# Changing a nanobody against a Bacteroidota cupin protein

A tryptophan, with its broad indole ring, stands out in the binding site of our target, a cupin domain-containing protein from Bacteroidota. The binder is a 124-residue nanobody. All structures and outcomes here come from computation, and none is measured in the laboratory.

Target sequence: MVVDEIDLGHESGQPIAPFKGSKFIVYPNQTSPLDIHDVKECWFIAAGSGIVTCNGATEKAVNPGDVLFFNSQQSHQVFNNGPENLLVFSVWWK

Starting nanobody: EVQLVESGGGLVRAGGSLRLSCAASLRGLNLDNVILGWFRQDPGKEREFVAAITYNGGETSYPDSVKGRFTISKDNARNAVYLQMNNLKPEDTAVYYCAVKESRLNYPGDFEYWGQGTQVTVSS

Structure prediction before any mutation:
């Protein structure tokens, strides 16, 4: 799995947005690596389906159009249990 | 400086076991936010997540393909990370990499530090 940071633009050498954005794909029957970080993060499910695990215990099914929020230091990962690529866009901020 | 050196790979018959070791020098990292992991890769394919453990708290994570068969562990006093692989299958054949994510920048992303890999081959 590769995380692609999205160019949200700059003005006079400074970022325009007060947040960062990225996207990634989880292929069928794969699980994203466990992640944990200080920044807050929202996931927007653009395509596919999966099971998100948060803090090692809470599992939630996700489908296109779903939005998830991960607070600072909440561990998270997703298993693609479907036949299609799981495409996720995220934004994250301090 | 971060250095990761894997060992313990080899040839094993299906149903067998192997234990991989990773000598992990984590000098210079903020250990509060370190994640230690194992990945595997077949030639021409992307690396696949296999196991992770948080340095603090010891939270572990596995994909379904290895859950119940593989166990990650760490020994902080020995600067070591282990992957116990049981009931091995031919599809587990791959180069296995030890990896570390340090959230010094505190943002989402890939693991930053990688070892050179150790080959595991499972014959039927």
């Amino acid at each position: 799995m590769v995380v692609d940071e999205i160019d949200l633009g700059h003005e006079s050498g400074q970022p325009i947005a007060p947040f960062k954005g990225s996207k990634f794909i989880v292929y069928p029957n794969q699980t994203s690596p466990l992640d944990i970080h200080d920044v807050k993060e929202c996931w927007f499910i653009a395509a596919g389906s999966g099971i998100v695990t948060c803090n090692g215990a809470t599992e939630k099914a996700v489908n296109p159009g779903d939005v998830l929020f991960f607070n600072s230091q909440q561990s998270h990962q997703v298993f693609n249990n479907g036949p299609e690529n799981l495409l996720v866009f995220s934004v994250w901020w301090k | 400086e971060v250095q990761l050196v894997e060992s313990g790979g080899g040839l094993v018959r299906a149903g067998g076991s192997l234990r991989l070791s990773c000598a992990a020098s984590l000098r210079g990292l903020n250990l509060d936010n370190v994640i230690l992991g194992w990945f595997r890769q077949d030639p021409g394919k992307e690396r696949e997540f296999v196991a992770a453990i948080t340095y603090n708290g010891g939270e572990t994570s596995y994909p379904d393909s290895v859950k119940g068969r593989f166990t990650i562990s760490k020994d902080n006093a020995r600067n070591a990370v282990y992957l116990q692989m049981n009931n091995l299958k031919p599809e587990d054949t791959a180069v296995y990499y030890c990896a570390v994510k340090e959230s010094r920048l505190n943002y989402p992303g890939d693991f930053e530090y990688w070892g050179q890999g150790t080959q595991v081959t499972v014959s039927s």

Numbering runs sequentially along each chain, without an antibody scheme. The target's tryptophan, W92, lies on a strand, and the site also includes a loop running from T31 to V39. Each round changes the incumbent, the best design so far.

## Round 1: N106H

True or false: N106H would boost the nanobody's predicted affinity.

Result: False; predicted affinity goes down.

In the binder's CDR3, N106 rests against the target's D38, hydrogen-bonds to it and pairs backbones with V39. Histidine gives no reliable pose, perhaps because its ring fits these surroundings less well than a compact amide.

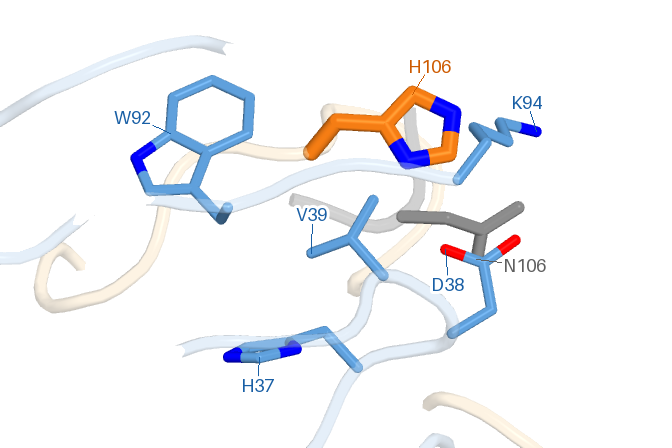
N106H near the target's D38, V39 and W92, with the old side chain gray, the new one orange and target residues blue. Each close-up shows one of several predicted models, with close polar atoms joined by dashes; the description keeps to bonds found in a majority of the models.

## Round 2: S103N

What is S103N expected to do to binding?

Result: It leaves predicted binding about unchanged, so the incumbent stays.

The binder's S103, in CDR3, hydrogen-bonds to the backbone of the target's I36. Asparagine keeps that bond and also reaches the target's H37, while the binder's E59 settles against the target's L34. The added contact brings no clear benefit.

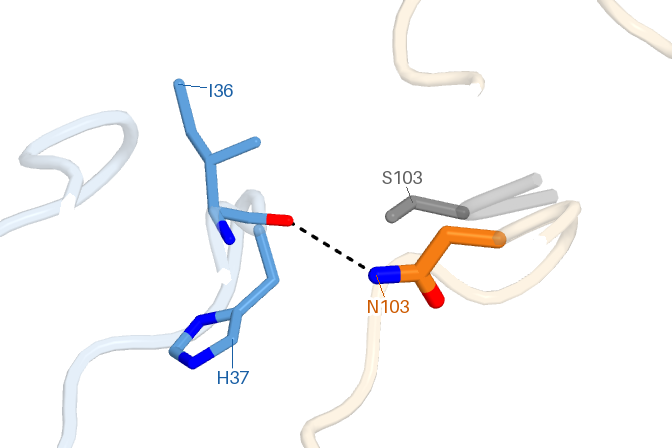
S103N beside the target's I36 and H37.

## Round 3: N106F

Is there any binding penalty from N106F?

Result: Yes, a penalty is predicted.

Phenylalanine's side chain cannot hydrogen-bond to the target's D38 as asparagine can, and this variant cannot be placed with confidence. A bulky, nonpolar ring probably makes a poor neighbor for that acid.

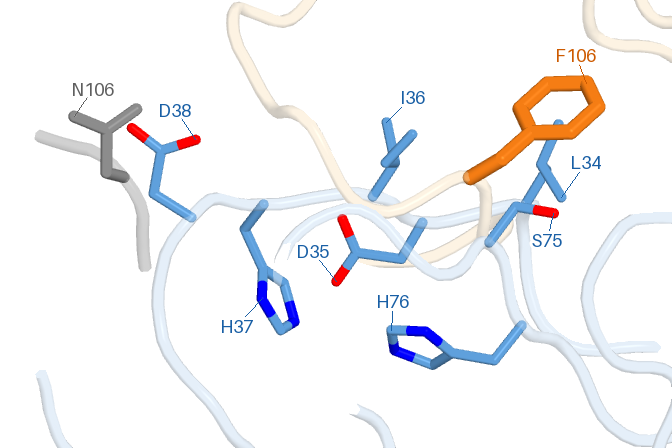
N106F laid onto the earlier design's pose, with the target's I36, H37 and D38.

## Round 4: N106H and Y107R

Does the N106H, Y107R variant show enhanced affinity over the incumbent?

Result: No, predicted affinity is comparable, and neither change is kept.

The binder's H106 only grazes the target's D38 and V39, while R107 lies against W92 as tyrosine did. Elsewhere in CDR3, S103 gains contact with the target's H37, and the G109 backbone hydrogen-bonds to the target's D35. Since N106H alone fares worse, arginine appears to offset its cost.

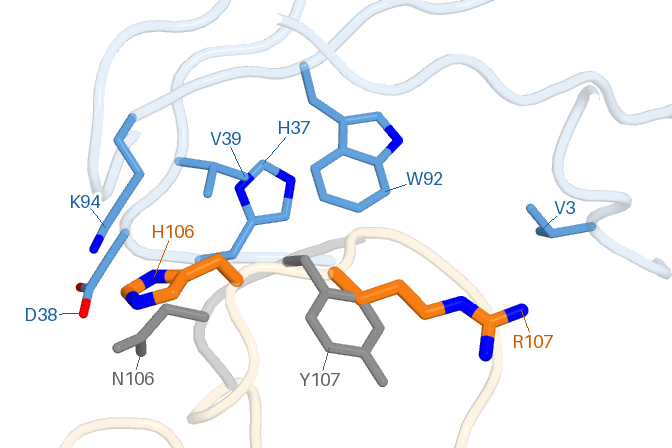
N106H and Y107R among the target's D38, V39 and W92.

## Round 5: D110G

Is D110G worth making?

Result: Probably not; binding is predicted to fall.

The binder's D110, in CDR3, merely brushes the target's M1, V2 and V3, yet glycine leaves the pose uncertain. Such faint contacts do not explain the loss. Glycine may make the loop too flexible.

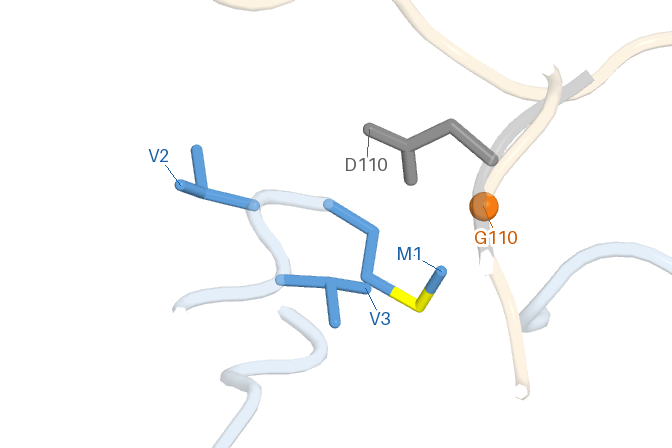
D110G near the target's M1, V2 and V3.

## Round 6: E59R and Y107L

True or false: E59R with Y107L would raise predicted affinity.

Result: False; predicted affinity drops.

In the binder's CDR2, E59 hydrogen-bonds to the target's S75 and the backbone of G56, while Y107 in CDR3 leans on the target's W92. One change reverses a charge and the other removes an aromatic ring. No dependable pose emerges, and either could be responsible.

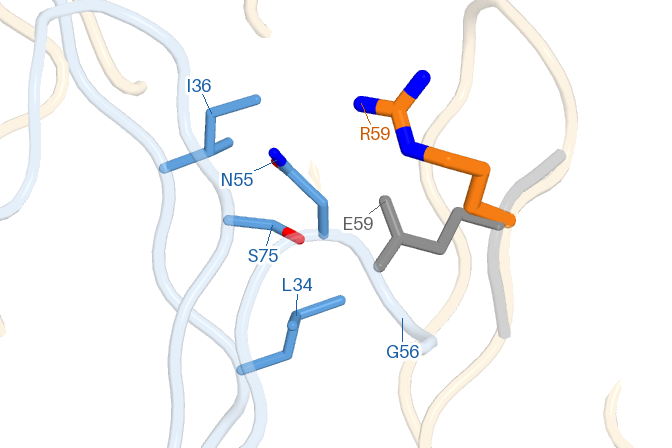
E59R laid onto the earlier design's pose, near the target's G56 and S75.

## Round 7: S103T

What does S103T do to predicted binding?

Result: It enhances it greatly, and this variant becomes the incumbent.

Where serine hydrogen-bonds to the backbone of the target's I36, threonine nestles against that residue and uses its own backbone to bond with the target's Q73. The binder's N33 loses its bond to Q73, and its N106 leaves the target's D38 for V39. The binder's G109 backbone now bonds to the target's D35, and framework E46 meets the target's V2.

Threonine's extra methyl group may help seat the loop, though the gain could be spread across this rearrangement.

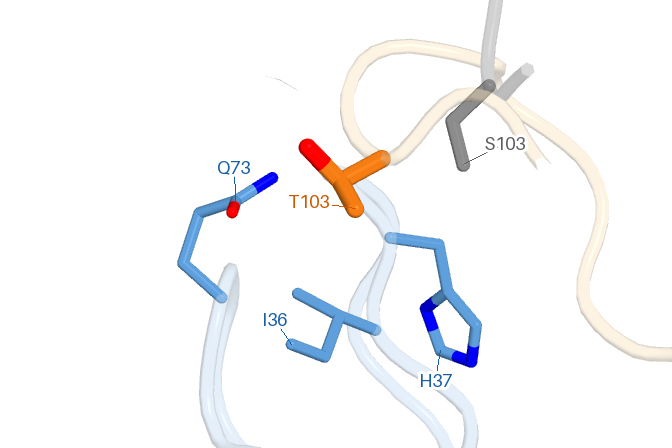
S103T with the target's I36, H37 and Q73.

## Round 8: P108F and D110K

Do P108F and D110K together carry a binding penalty?

Result: Yes, a large one is predicted.

The binder's P108, in CDR3, tucks among the target's H37, V39, E41 and W92, while D110 hardly reaches the target's M1 and V3. The variant has no trustworthy pose. Phenylalanine may crowd the recess and sacrifice proline's rigidity, but the charge reversal at 110 could also contribute.

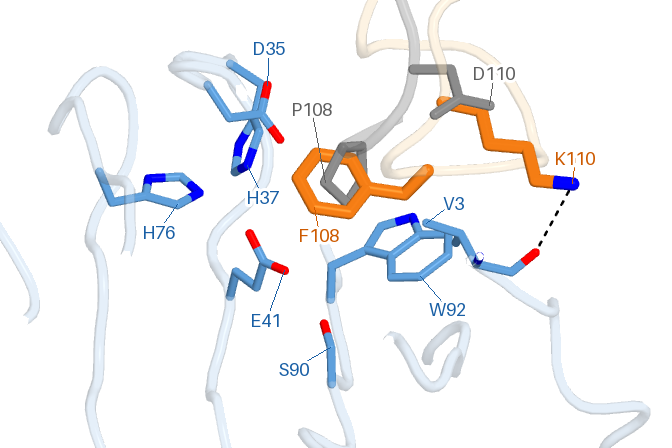
P108F and D110K with the target's V3, H37, E41 and W92.

## Round 9: N106H

With T103 in place, does N106H show enhanced affinity over the incumbent?

Result: No, predicted affinity is sharply diminished.

The binder's N106 now sits against the target's V39, and histidine again prevents a confident placement. With the bond to the target's D38 already gone, ring shape is a likelier culprit, at least while the binder has tyrosine at 107.

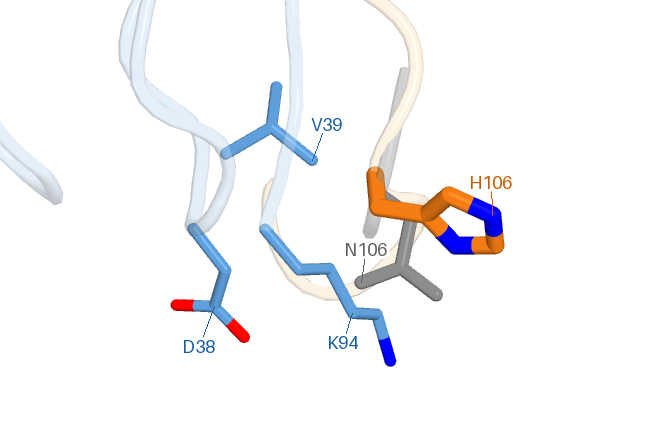
N106H near the target's D38, V39 and K94.

## Round 10: Y107R and D110E

Are Y107R and D110E worth making together?

Result: Probably, yes. A gain in binding is predicted, and both enter the incumbent.

By now the binder's Y107 only skims the target's H37 and W92. Arginine, long and positively charged, forms a salt bridge with the target's E5. The binder's E110 makes only faint contact with the target's V3, much like the aspartate before it. The salt bridge is a plausible explanation, but the gain belongs to the pair.

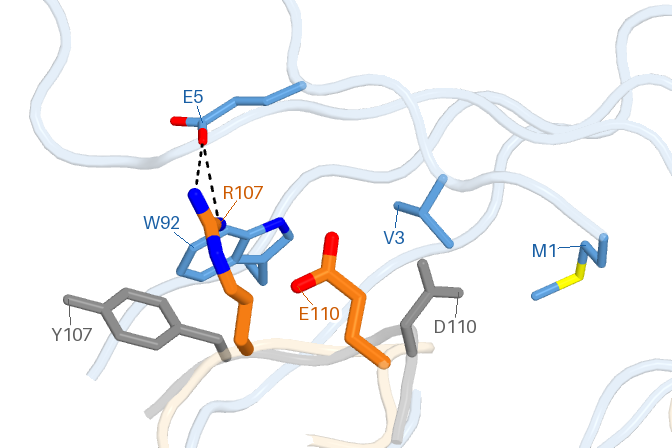
Y107R and D110E with the target's V3, E5 and W92.

## Round 11: S61D

True or false: S61D would improve predicted affinity.

Result: False; predicted affinity falls steeply.

The binder's S61, in CDR2, lies against the target's L34 and hydrogen-bonds to Q77. With aspartate, the binding arrangement becomes unclear. Pressing a charge against leucine probably costs favorable interactions with water.

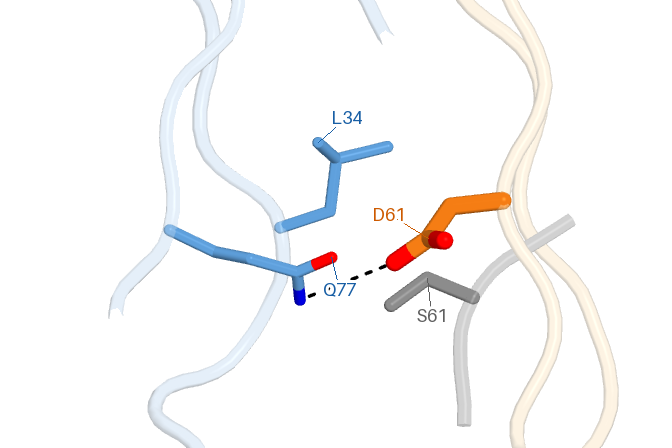
S61D beside the target's L34 and Q77.

## Round 12: K101Y and T103V

How are K101Y and T103V expected to affect binding?

Result: Together they severely impair predicted binding.

In the binder's CDR3, K101 forms a salt bridge with the target's D35. The binder's T103 contacts the target's I36 and makes backbone hydrogen bonds to D38 and Q73. Tyrosine removes the positive charge, while valine keeps threonine's shape without its hydroxyl. No convincing pose results, and the two effects cannot be separated.

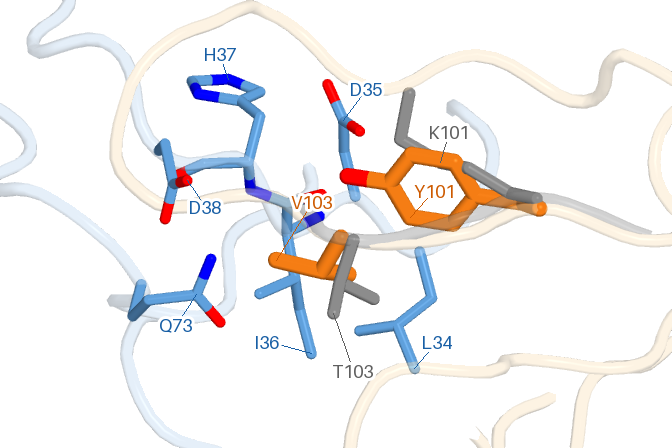
K101Y and T103V laid onto the earlier design's pose, with the target's D35, I36, D38 and Q73.

## Round 13: S61H

Does S61H incur a binding penalty?

Result: Yes, a heavy one is predicted.

Histidine keeps serine's contact with the target's L34 but loses the hydrogen bond to Q77. The binder's I35 and D64 also part from the target's D35 and F79, respectively, and its E46 loses a bond to the target's V2 backbone. Taken with S61D, this suggests a tight spot suited to a small, neutral hydroxyl side chain.

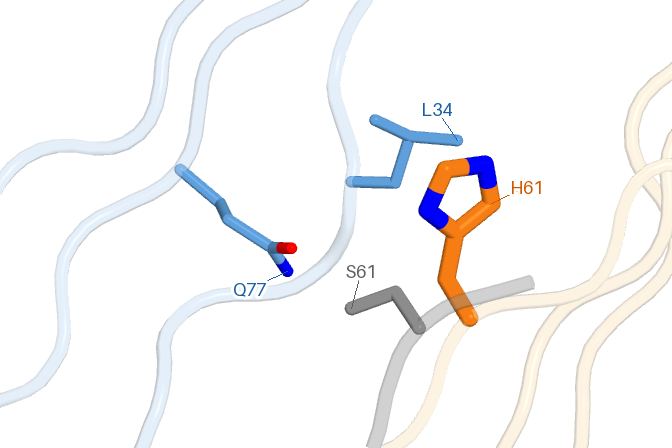
S61H beside the target's L34 and Q77.

## Round 14: F111Y

Does the F111Y variant show enhanced affinity over the incumbent?

Result: Yes, predicted affinity is enhanced, and Y111 is carried forward.

The binder's F111, in CDR3, makes only glancing contact with the target's P33 and L34. Tyrosine settles onto P33 and hydrogen-bonds to the L34 backbone. Its added hydroxyl probably anchors the ring against the proline.

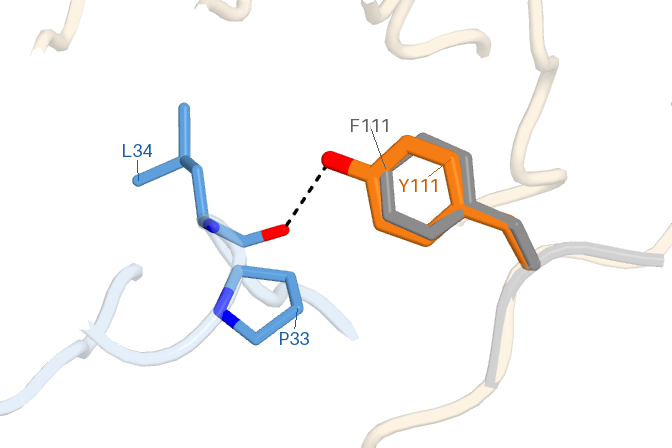
F111Y with the target's P33 and L34.

## Round 15: T103S and E110V

Is it worth combining T103S and E110V?

Result: Not for binding; little difference is expected, and the incumbent stays.

Like threonine, the binder's S103 contacts the target's I36 and hydrogen-bonds with D38 and Q73, and it also touches H37. Valine at 110 lies against the target's V3, as glutamate now does. The binder's R104 and R107 lose their salt bridges to the target's D38 and E5, respectively.

The contacts do not explain the even outcome. The changes may offset each other, or threonine may matter less in this setting.

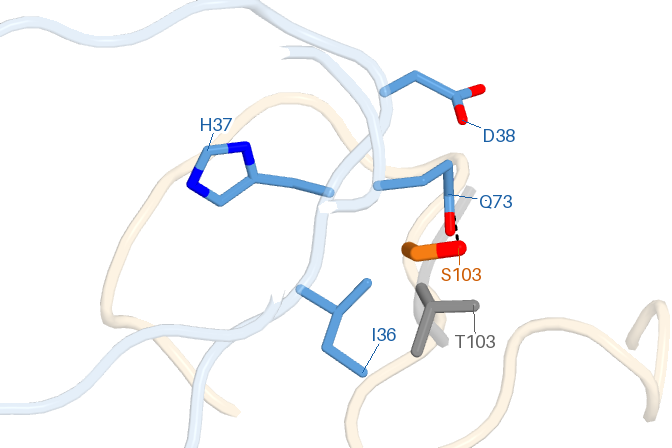
T103S with the target's I36, H37, D38 and Q73.

## Round 16: N106Q

True or false: N106Q would lift predicted affinity.

Result: False; predicted affinity stays about level, so N106 remains.

The binder's N106 now scarcely meets the target's V39. Glutamine's longer side chain rests against both V39 and K94 of the target. A flexible amide seems to be tolerated here, though its extra reach earns no clear gain.

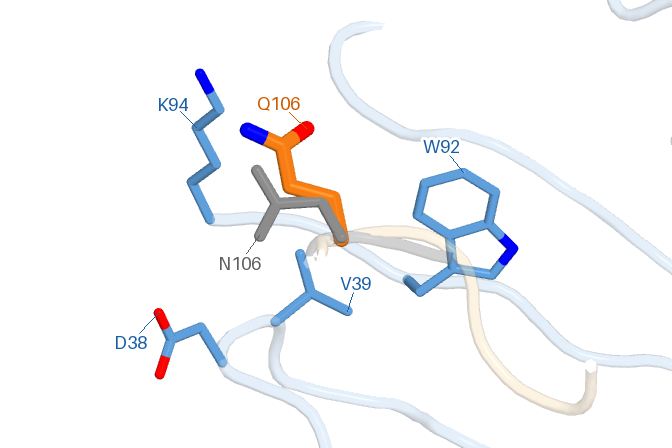
N106Q near the target's V39 and K94.

## The design with S103T, Y107R, D110E and F111Y

The overall best is the design from round 14. Its changes all lie in CDR3, its interface is confidently modelled, and its predicted binding is far better than at the start.

Final nanobody: EVQLVESGGGLVRAGGSLRLSCAASLRGLNLDNVILGWFRQDPGKEREFVAAITYNGGETSYPDSVKGRFTISKDNARNAVYLQMNNLKPEDTAVYYCAVKETRLNRPGEYEYWGQGTQVTVSS

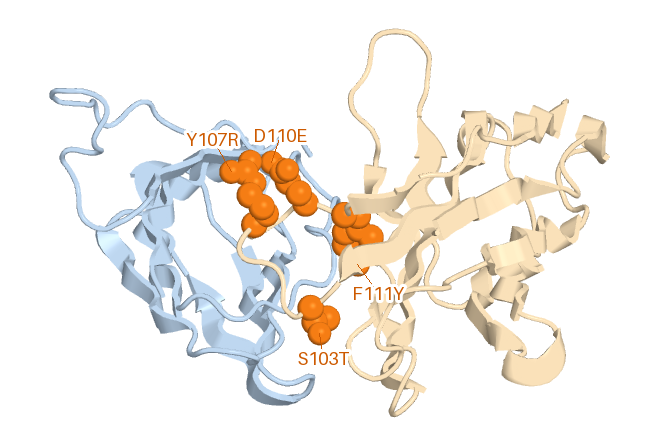
The whole final complex, with the target pale blue, the binder pale orange and side chains that differ from the start as orange spheres.

## What this target wants from a binder

The predictions favor a close fit along the target's T31 to V39 loop. At binder position 103, threonine against the target's I36 gives the largest predicted gain, although serine holds level when later paired with V110. At 111, tyrosine offers both a ring for the target's P33 and a hydrogen bond for the L34 backbone. At 61, small, neutral serine suits the target's L34 and Q77.

The favored design also meets the target's acids with positive side chains: K101 for D35, R104 for D38 and R107 for E5. Its compact P108 fills the recess by the target's W92, while its I35, F39, E46 and F49 supply supporting contacts. These roles rest on modelled contacts or paired changes, so they are less certain.

The predictions argue against aspartate or histidine at binder position 61, glycine at 110, and rings at 106, where an amide is safer and histidine is tolerated only alongside R107. They also disfavor E59R with Y107L, P108F with D110K, and K101Y with T103V, without showing which member of each pair is responsible.